User: Which surface does my minibinder cover on this outer membrane protein from Gammaproteobacteria?

Target: MTRSGDNIILNMPNNVTFDSSSATLKPAGANTLTGVAMVLKEYPKTAVNVVGYTDSTGSHDLNMRLSQQRADSVASSLITQGVDASRIRTSGMGPANPIASNSTAEGKAQNRRVEITLSPLQ

Starting binder: QFSSSSYVFRPEYSEDISDEAALAFQFADFRASIAYLMAPPGPENEKKLEKEVKKFAKELQKLLKRKDLKKMEKLGKKERKRVRKMFSQ

This is the structural model for those sequences.
């Protein structure tokens, strides 16, 4: 464990976070984001980067748009709960940066995620 | 876990781990990791943190294997408070 500039990453699986093919939050996702918002308000000197990802299947255009919409939905939930909007950036990266194999169902499920990355402000 | 720089230990997932259990694990880890990151720097504090991180990781992994999502959430909250108290002096 190191504190010299390491980022902290929360991996939120899309299947539990959002309705199918939607940026609408499921109860588990919304409940987790309430907890995340509380923590972020306790540690206000952090930058927040919200990045949506998909697996490698389907339309690239759709994946880019849906991953962005999902990142925006997460950010909107945090902002509504009092996290300063100036701390938050969003990106939709579609099938970029896989963390598991896109050749297996289990790997695709892991790649379908939103990552919330915290960096300390210097 | 995407970033290996946050922990030396990876959680051991069985093929039966649900998305809800994975999310609960990830959030407990996230909550604790922020507290670790915000602790005051220094070699003595880093030694204290290393011991606490290993202890927390073992407890969290046990709860994941038992699929006890509520206790994983409680453990994450407890760890954050414990770390803040450890360095409140």

Advisor: It covers a largely hydrophobic face, formed by target strand residues including Ile8, Leu10 and Leu118 and a helix bearing Val36, Val39, Glu42 and Tyr43. The binder's first helix lies across it, and its third reaches target Glu42. All structures and binding effects here are computed, with none measured experimentally.

User: What happens if I change the binder's isoleucine 34 to alanine and alanine 39 to aspartate?

Advisor: Binder Ile34, in the first helix, touches target Ile8, Val39, Tyr43 and Leu118; loop residue Ala39 has no stable contact. Computed binding goes down sharply. No reliable binding mode emerges, possibly because alanine underfills that hydrophobic patch, though the aspartate may contribute.

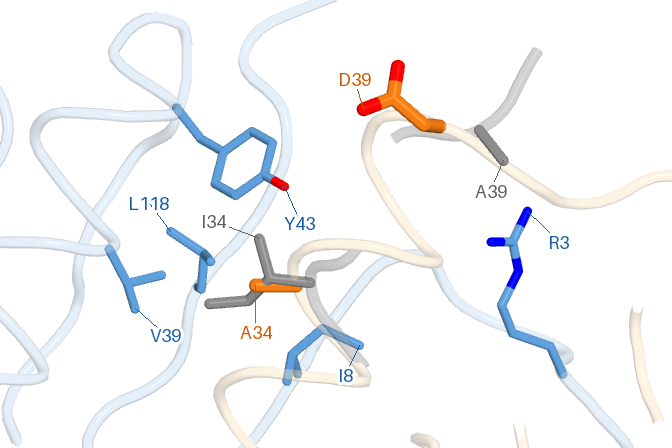
Isoleucine 34 to alanine and alanine 39 to aspartate, old side chains gray and new orange, with target Ile8, Val39, Tyr43 and Leu118 in blue. In every panel, a dashed line is a polar contact in that particular model; the text counts only contacts that most of the models share.

User: And phenylalanine 30 to alanine with alanine 39 to lysine?

Advisor: Binder Phe30, in the first helix, rests on target Ile8, Leu10, Val36 and Leu118, while Ala39 is free of the target. Predicted affinity is much lower. The mutant's placement is uncertain, plausibly because the ring no longer covers those nonpolar residues.

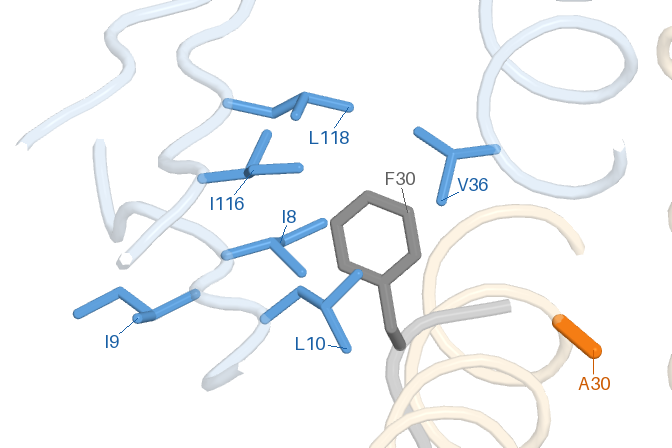
Phenylalanine 30 to alanine, overlaid on the earlier pose, with target Ile8, Leu10, Val36 and Leu118.

User: What about serine 5 to lysine and alanine 35 to valine?

Advisor: The binder's loop Ser5 grazes target Thr2, and its helical Ala35 grazes target Tyr43. Computed binding is about unchanged. Val35 presses against that tyrosine and Lys5 finds no lasting partner, so the starting design remains the incumbent, the best so far.

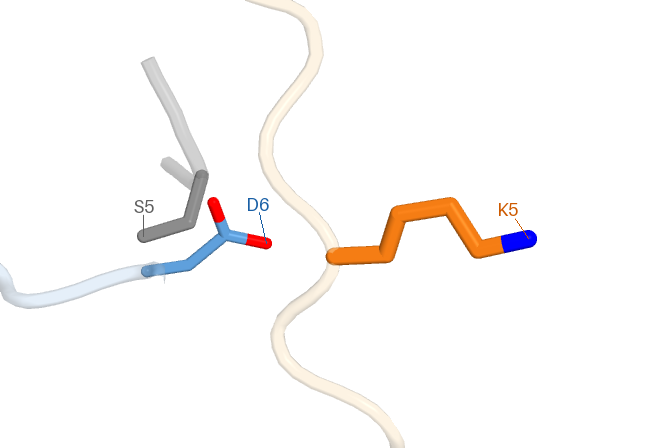
Serine 5 to lysine near target Asp6, with the old binder overlaid on the new pose.

User: Valine 8 to isoleucine and arginine 80 to tyrosine?

Advisor: The binder's loop Val8 has no stable contact; its third-helix Arg80 forms a salt bridge with target Glu42. Predicted affinity is higher, and both replacements carry forward. Binder Ile8 reaches target Met1 and Thr2, while Tyr80 meets target Val39 and hydrogen-bonds to Glu42. Either could help by burying more nonpolar surface.

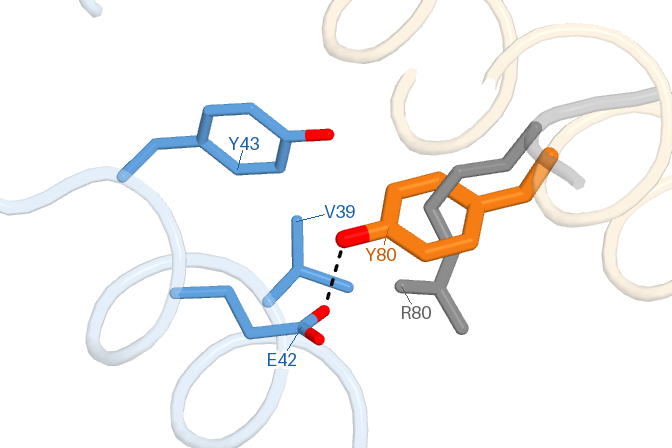
Arginine 80 to tyrosine, with target Val39, Glu42 and Tyr43.

User: Tyrosine 13 to leucine and phenylalanine 30 to isoleucine?

Advisor: The binder's loop Tyr13 touches target Gln110, and Phe30 now adds target Ile9 to its partners. The pair is predicted to diminish binding greatly. No dependable complex forms in the model; branched isoleucine may substitute poorly for a broad ring.

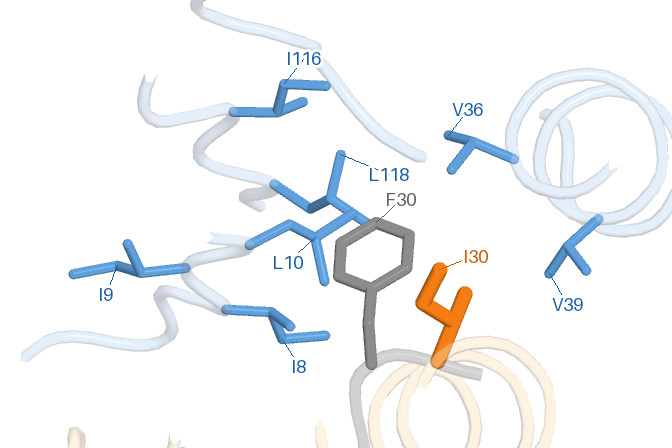
Phenylalanine 30 to isoleucine, with target Ile8, Leu10, Val36 and Leu118.

User: How about glutamine 26 to tyrosine and alanine 35 to leucine?

Advisor: In the first helix, binder Gln26 hydrogen-bonds to the backbone of target Asn11, and Ala35 now lacks a regular partner. Computed binding goes down steeply. The docking is uncertain, perhaps through a lost hydrogen bond or crowding by either larger residue.

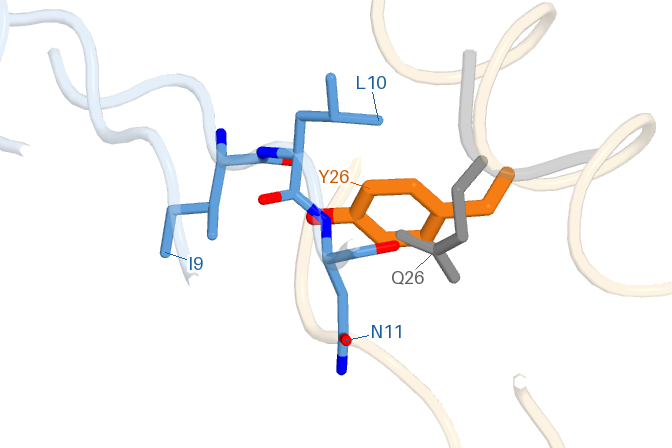
Glutamine 26 to tyrosine, overlaid on the earlier pose, with target Ile9, Leu10 and Asn11.

User: Leucine 23 to aspartate with phenylalanine 30 to isoleucine?

Advisor: Binder Leu23 touches target Met12, Pro13, Val16, Ala28 and Thr32, two helical turns from Phe30 on its hydrophobic patch. Predicted affinity is far lower, with no trustworthy placement. Burying a charge is probably costly, but the ring is lost too.

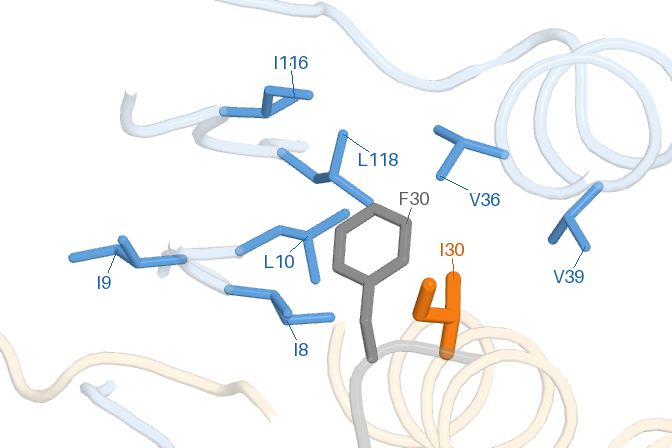
Phenylalanine 30 to isoleucine, beside target Ile8, Leu10, Val36 and Leu118.

User: Isoleucine 8 to leucine and leucine 23 to isoleucine?

Advisor: Binder Ile8 touches target Met1 and Thr2; Leu23 sits among target Met12, Val16 and their neighbors. Computed binding goes down heavily, and the complex is unresolved. Both replacements preserve size and hydrophobicity, suggesting that branching matters at one site or both.

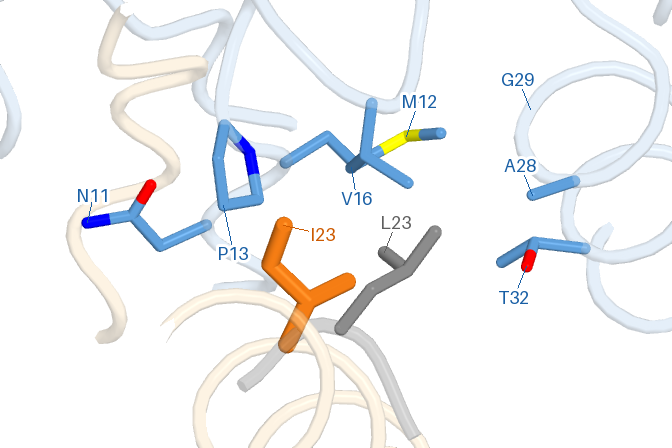
Leucine 23 to isoleucine, overlaid on the earlier pose, with target Met12, Pro13, Val16 and Thr32.

User: Glutamate 15 to proline and serine 88 to lysine?

Advisor: Both sit in binder loops without lasting target contacts. Predicted affinity is much higher, making this mutant the incumbent. Neither new residue engages the target, but binder Arg84 gains contacts with target Glu42 and Tyr43, hydrogen-bonding to the latter. Proline might stiffen its loop, though direct contacts do not explain the gain.

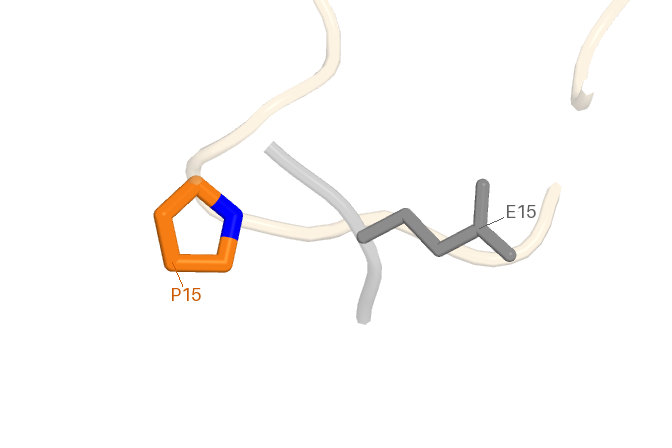
Glutamate 15 to proline, with the old binder overlaid on the new pose.

User: Tyrosine 13 to arginine and arginine 84 to phenylalanine?

Advisor: Binder Tyr13 now touches target Glu106, and third-helix Arg84 holds target Glu42 and Tyr43. This is predicted to diminish binding substantially. Arg13 keeps its partner, but Phe84 only brushes target Tyr43, and binder Arg31 leaves target Val39. Losing Arg84's charge and hydrogen bond is a plausible cause.

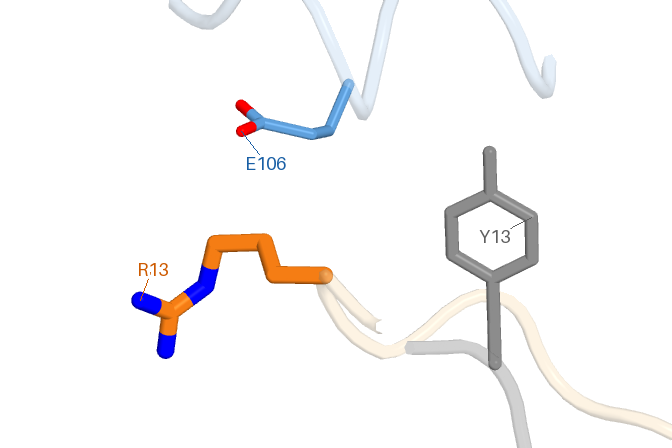
Tyrosine 13 to arginine near target Glu106, with the old binder overlaid on the new pose.

User: Tyrosine 7 to asparagine and isoleucine 34 to threonine?

Advisor: The binder's loop Tyr7 skims target Met1 and Arg3; Ile34 touches target Ile8, Val39, Tyr43 and Leu118. Computed binding goes up, and both replacements stay. Binder Asn7 meets target Ile8, while Thr34 keeps the other three partners. The binder shifts, bringing its Leu37 and Met38 onto target Pro120 and its Pro41 onto target Met1, which may explain the gain.

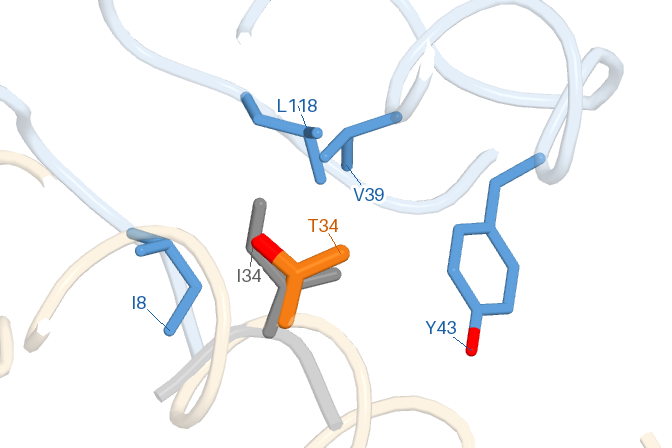
Isoleucine 34 to threonine, with target Ile8, Val39, Tyr43 and Leu118.

User: Phenylalanine 30 to isoleucine and threonine 34 to histidine?

Advisor: Binder Phe30 covers target Ile8, Leu10, Val36 and Leu118; Thr34 meets target Val39, Tyr43 and Leu118. Predicted affinity is far lower, without a credible binding mode. Ring loss is again suspect, although histidine may also fit badly.

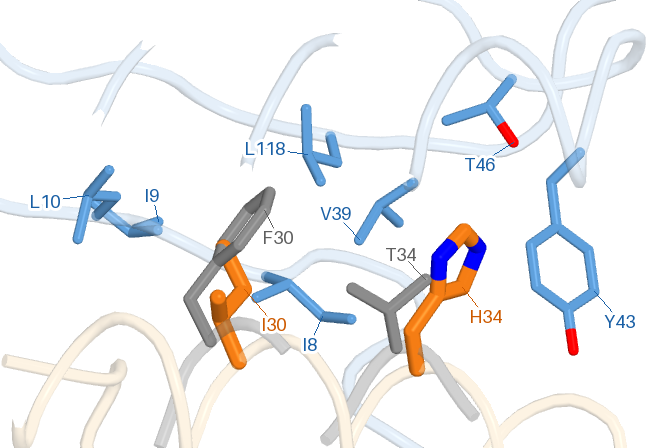
Phenylalanine 30 to isoleucine and threonine 34 to histidine, with target Ile8, Leu10, Val39, Tyr43 and Leu118.

User: Serine 4 to glutamate and glutamine 89 to phenylalanine?

Advisor: The binder's loop Ser4 brushes target Gly5, Asp6 and Asn7, and its terminal Gln89 hydrogen-bonds to target Tyr43. Computed binding goes down markedly. Phe89 touches that tyrosine without the bond, Glu4 skims target Asn7, and binder Leu37, Met38 and Pro41 lose contacts. Repulsion from target Asp6 or the missing bond may contribute, although binder Tyr80 gains a hydrogen bond to target Tyr43.

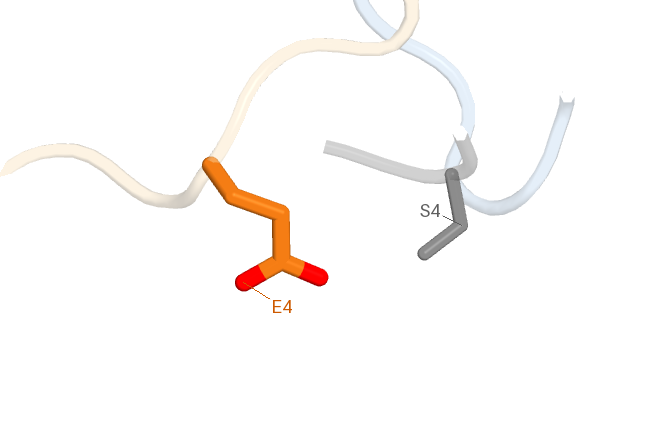
Serine 4 to glutamate, with the old binder overlaid on the new pose.

User: Asparagine 7 to alanine and tyrosine 80 to valine?

Advisor: Binder Asn7 touches target Ile8; Tyr80 lies against target Val39 and Tyr43 and hydrogen-bonds to Glu42. Predicted affinity is much lower. The binder shifts, Ala7 disengages and Val80 scarcely reaches target Tyr43. Valine probably lacks the necessary length and hydroxyl.

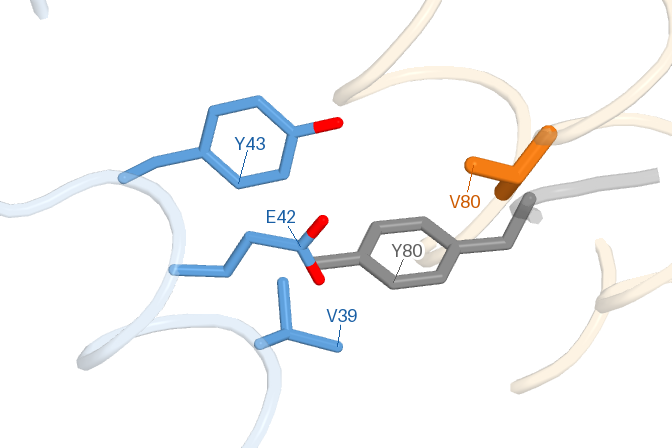
Tyrosine 80 to valine, with target Val39, Glu42 and Tyr43.

User: Arginine 10 to asparagine and threonine 34 to isoleucine?

Advisor: The binder's loop Arg10 has no stable partner; Thr34 touches target Val39, Tyr43 and Leu118. The pair is predicted to diminish binding strongly. Ile34 keeps those partners, but the binder moves and its Met38, Pro41 and Arg84 lose contacts. Either replacement could drive that movement.

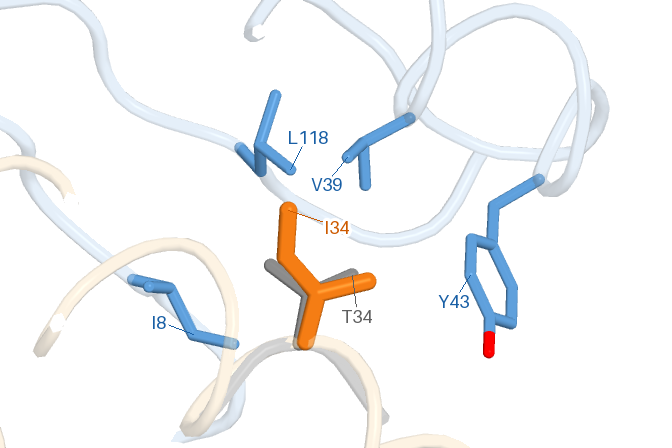
Threonine 34 to isoleucine, with target Ile8, Val39, Tyr43 and Leu118.

User: Methionine 38 to valine and leucine 49 to glutamate?

Advisor: The binder's first-helix Met38 spans target Tyr43 and Pro120, and its second-helix Leu49 grazes target Arg3. Computed binding goes down sharply, leaving no reliable arrangement. Valine may be too short, or glutamate may disturb the binder's fold.

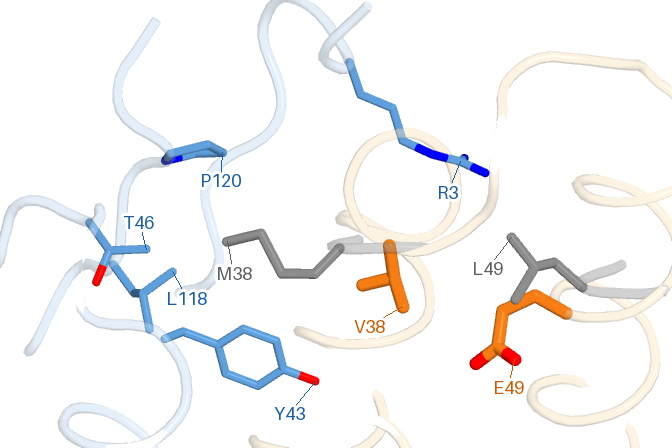
Methionine 38 to valine and leucine 49 to glutamate, overlaid on the earlier pose, with target Arg3, Tyr43 and Pro120.

User: Asparagine 7 to valine and isoleucine 8 to methionine?

Advisor: Binder Asn7 touches target Ile8, while the binder's own Ile8 now has no regular contact. Predicted affinity is about the same, so the incumbent stays. Neither new residue holds the target, suggesting that this loop contact is dispensable.

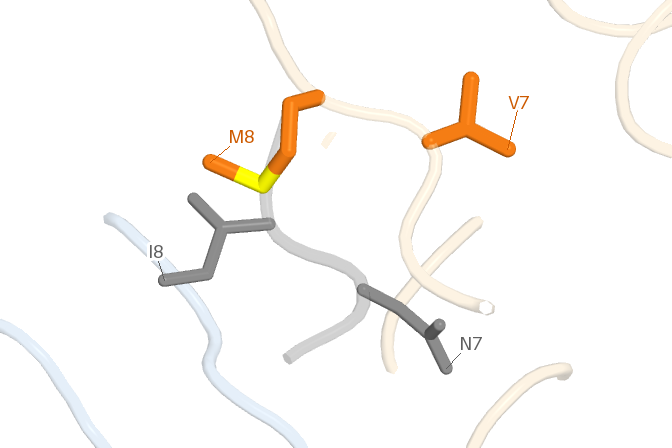
Asparagine 7 to valine and isoleucine 8 to methionine, with the old binder overlaid on the new pose.

User: Threonine 34 to isoleucine and tyrosine 80 to arginine?

Advisor: Both binder residues touch target Val39 and Tyr43, with Thr34 also reaching target Leu118 and Tyr80 bonding to target Glu42. Computed binding goes down considerably. Ile34 keeps its partners, but Arg80 makes only a salt bridge to that glutamate. Charge pairing seems a poor substitute for the ring's packing.

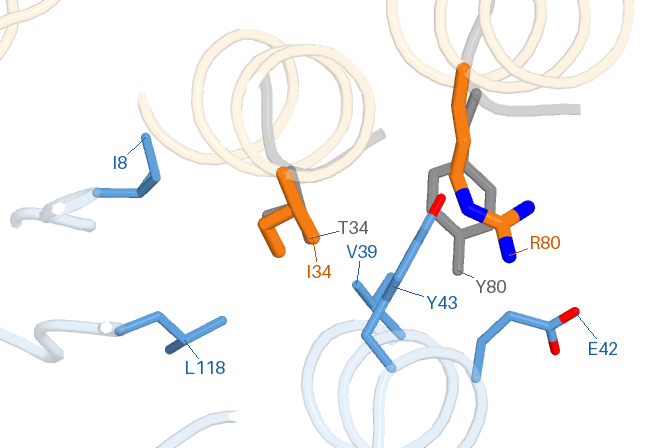
Threonine 34 to isoleucine and tyrosine 80 to arginine, with target Val39, Glu42, Tyr43 and Leu118.

User: Threonine 34 to isoleucine and leucine 49 to arginine?

Advisor: Binder Thr34 meets target Val39, Tyr43 and Leu118, and Leu49 skims target Arg3. Computed binding holds roughly level, and the incumbent stays. Ile34 trades target Val39 for Ile8, while Arg49 has no lasting contact. Isoleucine can evidently fit here, so its earlier setbacks may depend on the accompanying replacements.

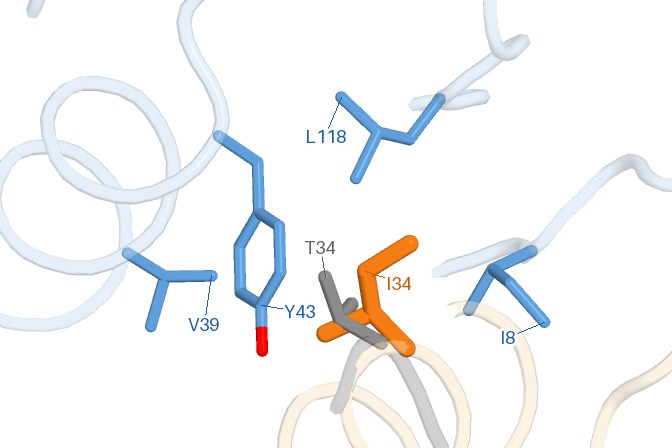
Threonine 34 to isoleucine, beside target Ile8, Val39, Tyr43 and Leu118.

User: Which design is best overall, and what does this target want?

Advisor: The best has much higher predicted affinity than the start: QFSSSSNIFRPEYSPDISDEAALAFQFADFRASTAYLMAPPGPENEKKLEKEVKKFAKELQKLLKRKDLKKMEKLGKKEYKRVRKMFKQ

It carries tyrosine 7 to asparagine, valine 8 to isoleucine, glutamate 15 to proline, isoleucine 34 to threonine, arginine 80 to tyrosine and serine 88 to lysine.

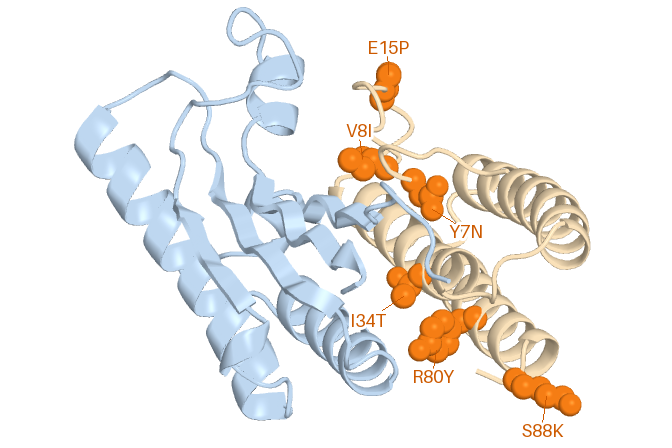
The final complex, target pale blue and binder pale orange, with side chains that differ from the start as orange spheres.

The predictions favor a first helix with a closely fitted hydrophobic face: binder Leu23 against target Met12 and Val16, Phe30 over target Ile8, Leu10, Val36 and Leu118, and a long Met38 reaching target Pro120. Binder position 34 suits a medium, branched residue, threonine or sometimes isoleucine, and Gln26 supplies a hydrogen bond to the target's backbone. Binder Phe27 and Leu37 extend this face but are never varied.

Around target Glu42 and Tyr43, the predictions favor side chains that both pack and hydrogen-bond, as binder Tyr80, Arg84 and Gln89 do. Away from the interface, they favor binder Pro15 and Lys88 together.

In the binder, they argue against removing the rings at 30 and 80, charging or rebranching 23, putting alanine or histidine at 34, shortening 38, and placing aromatics at 26, 84 or 89. Because every mutant pairs two replacements, each single-position preference remains an inference.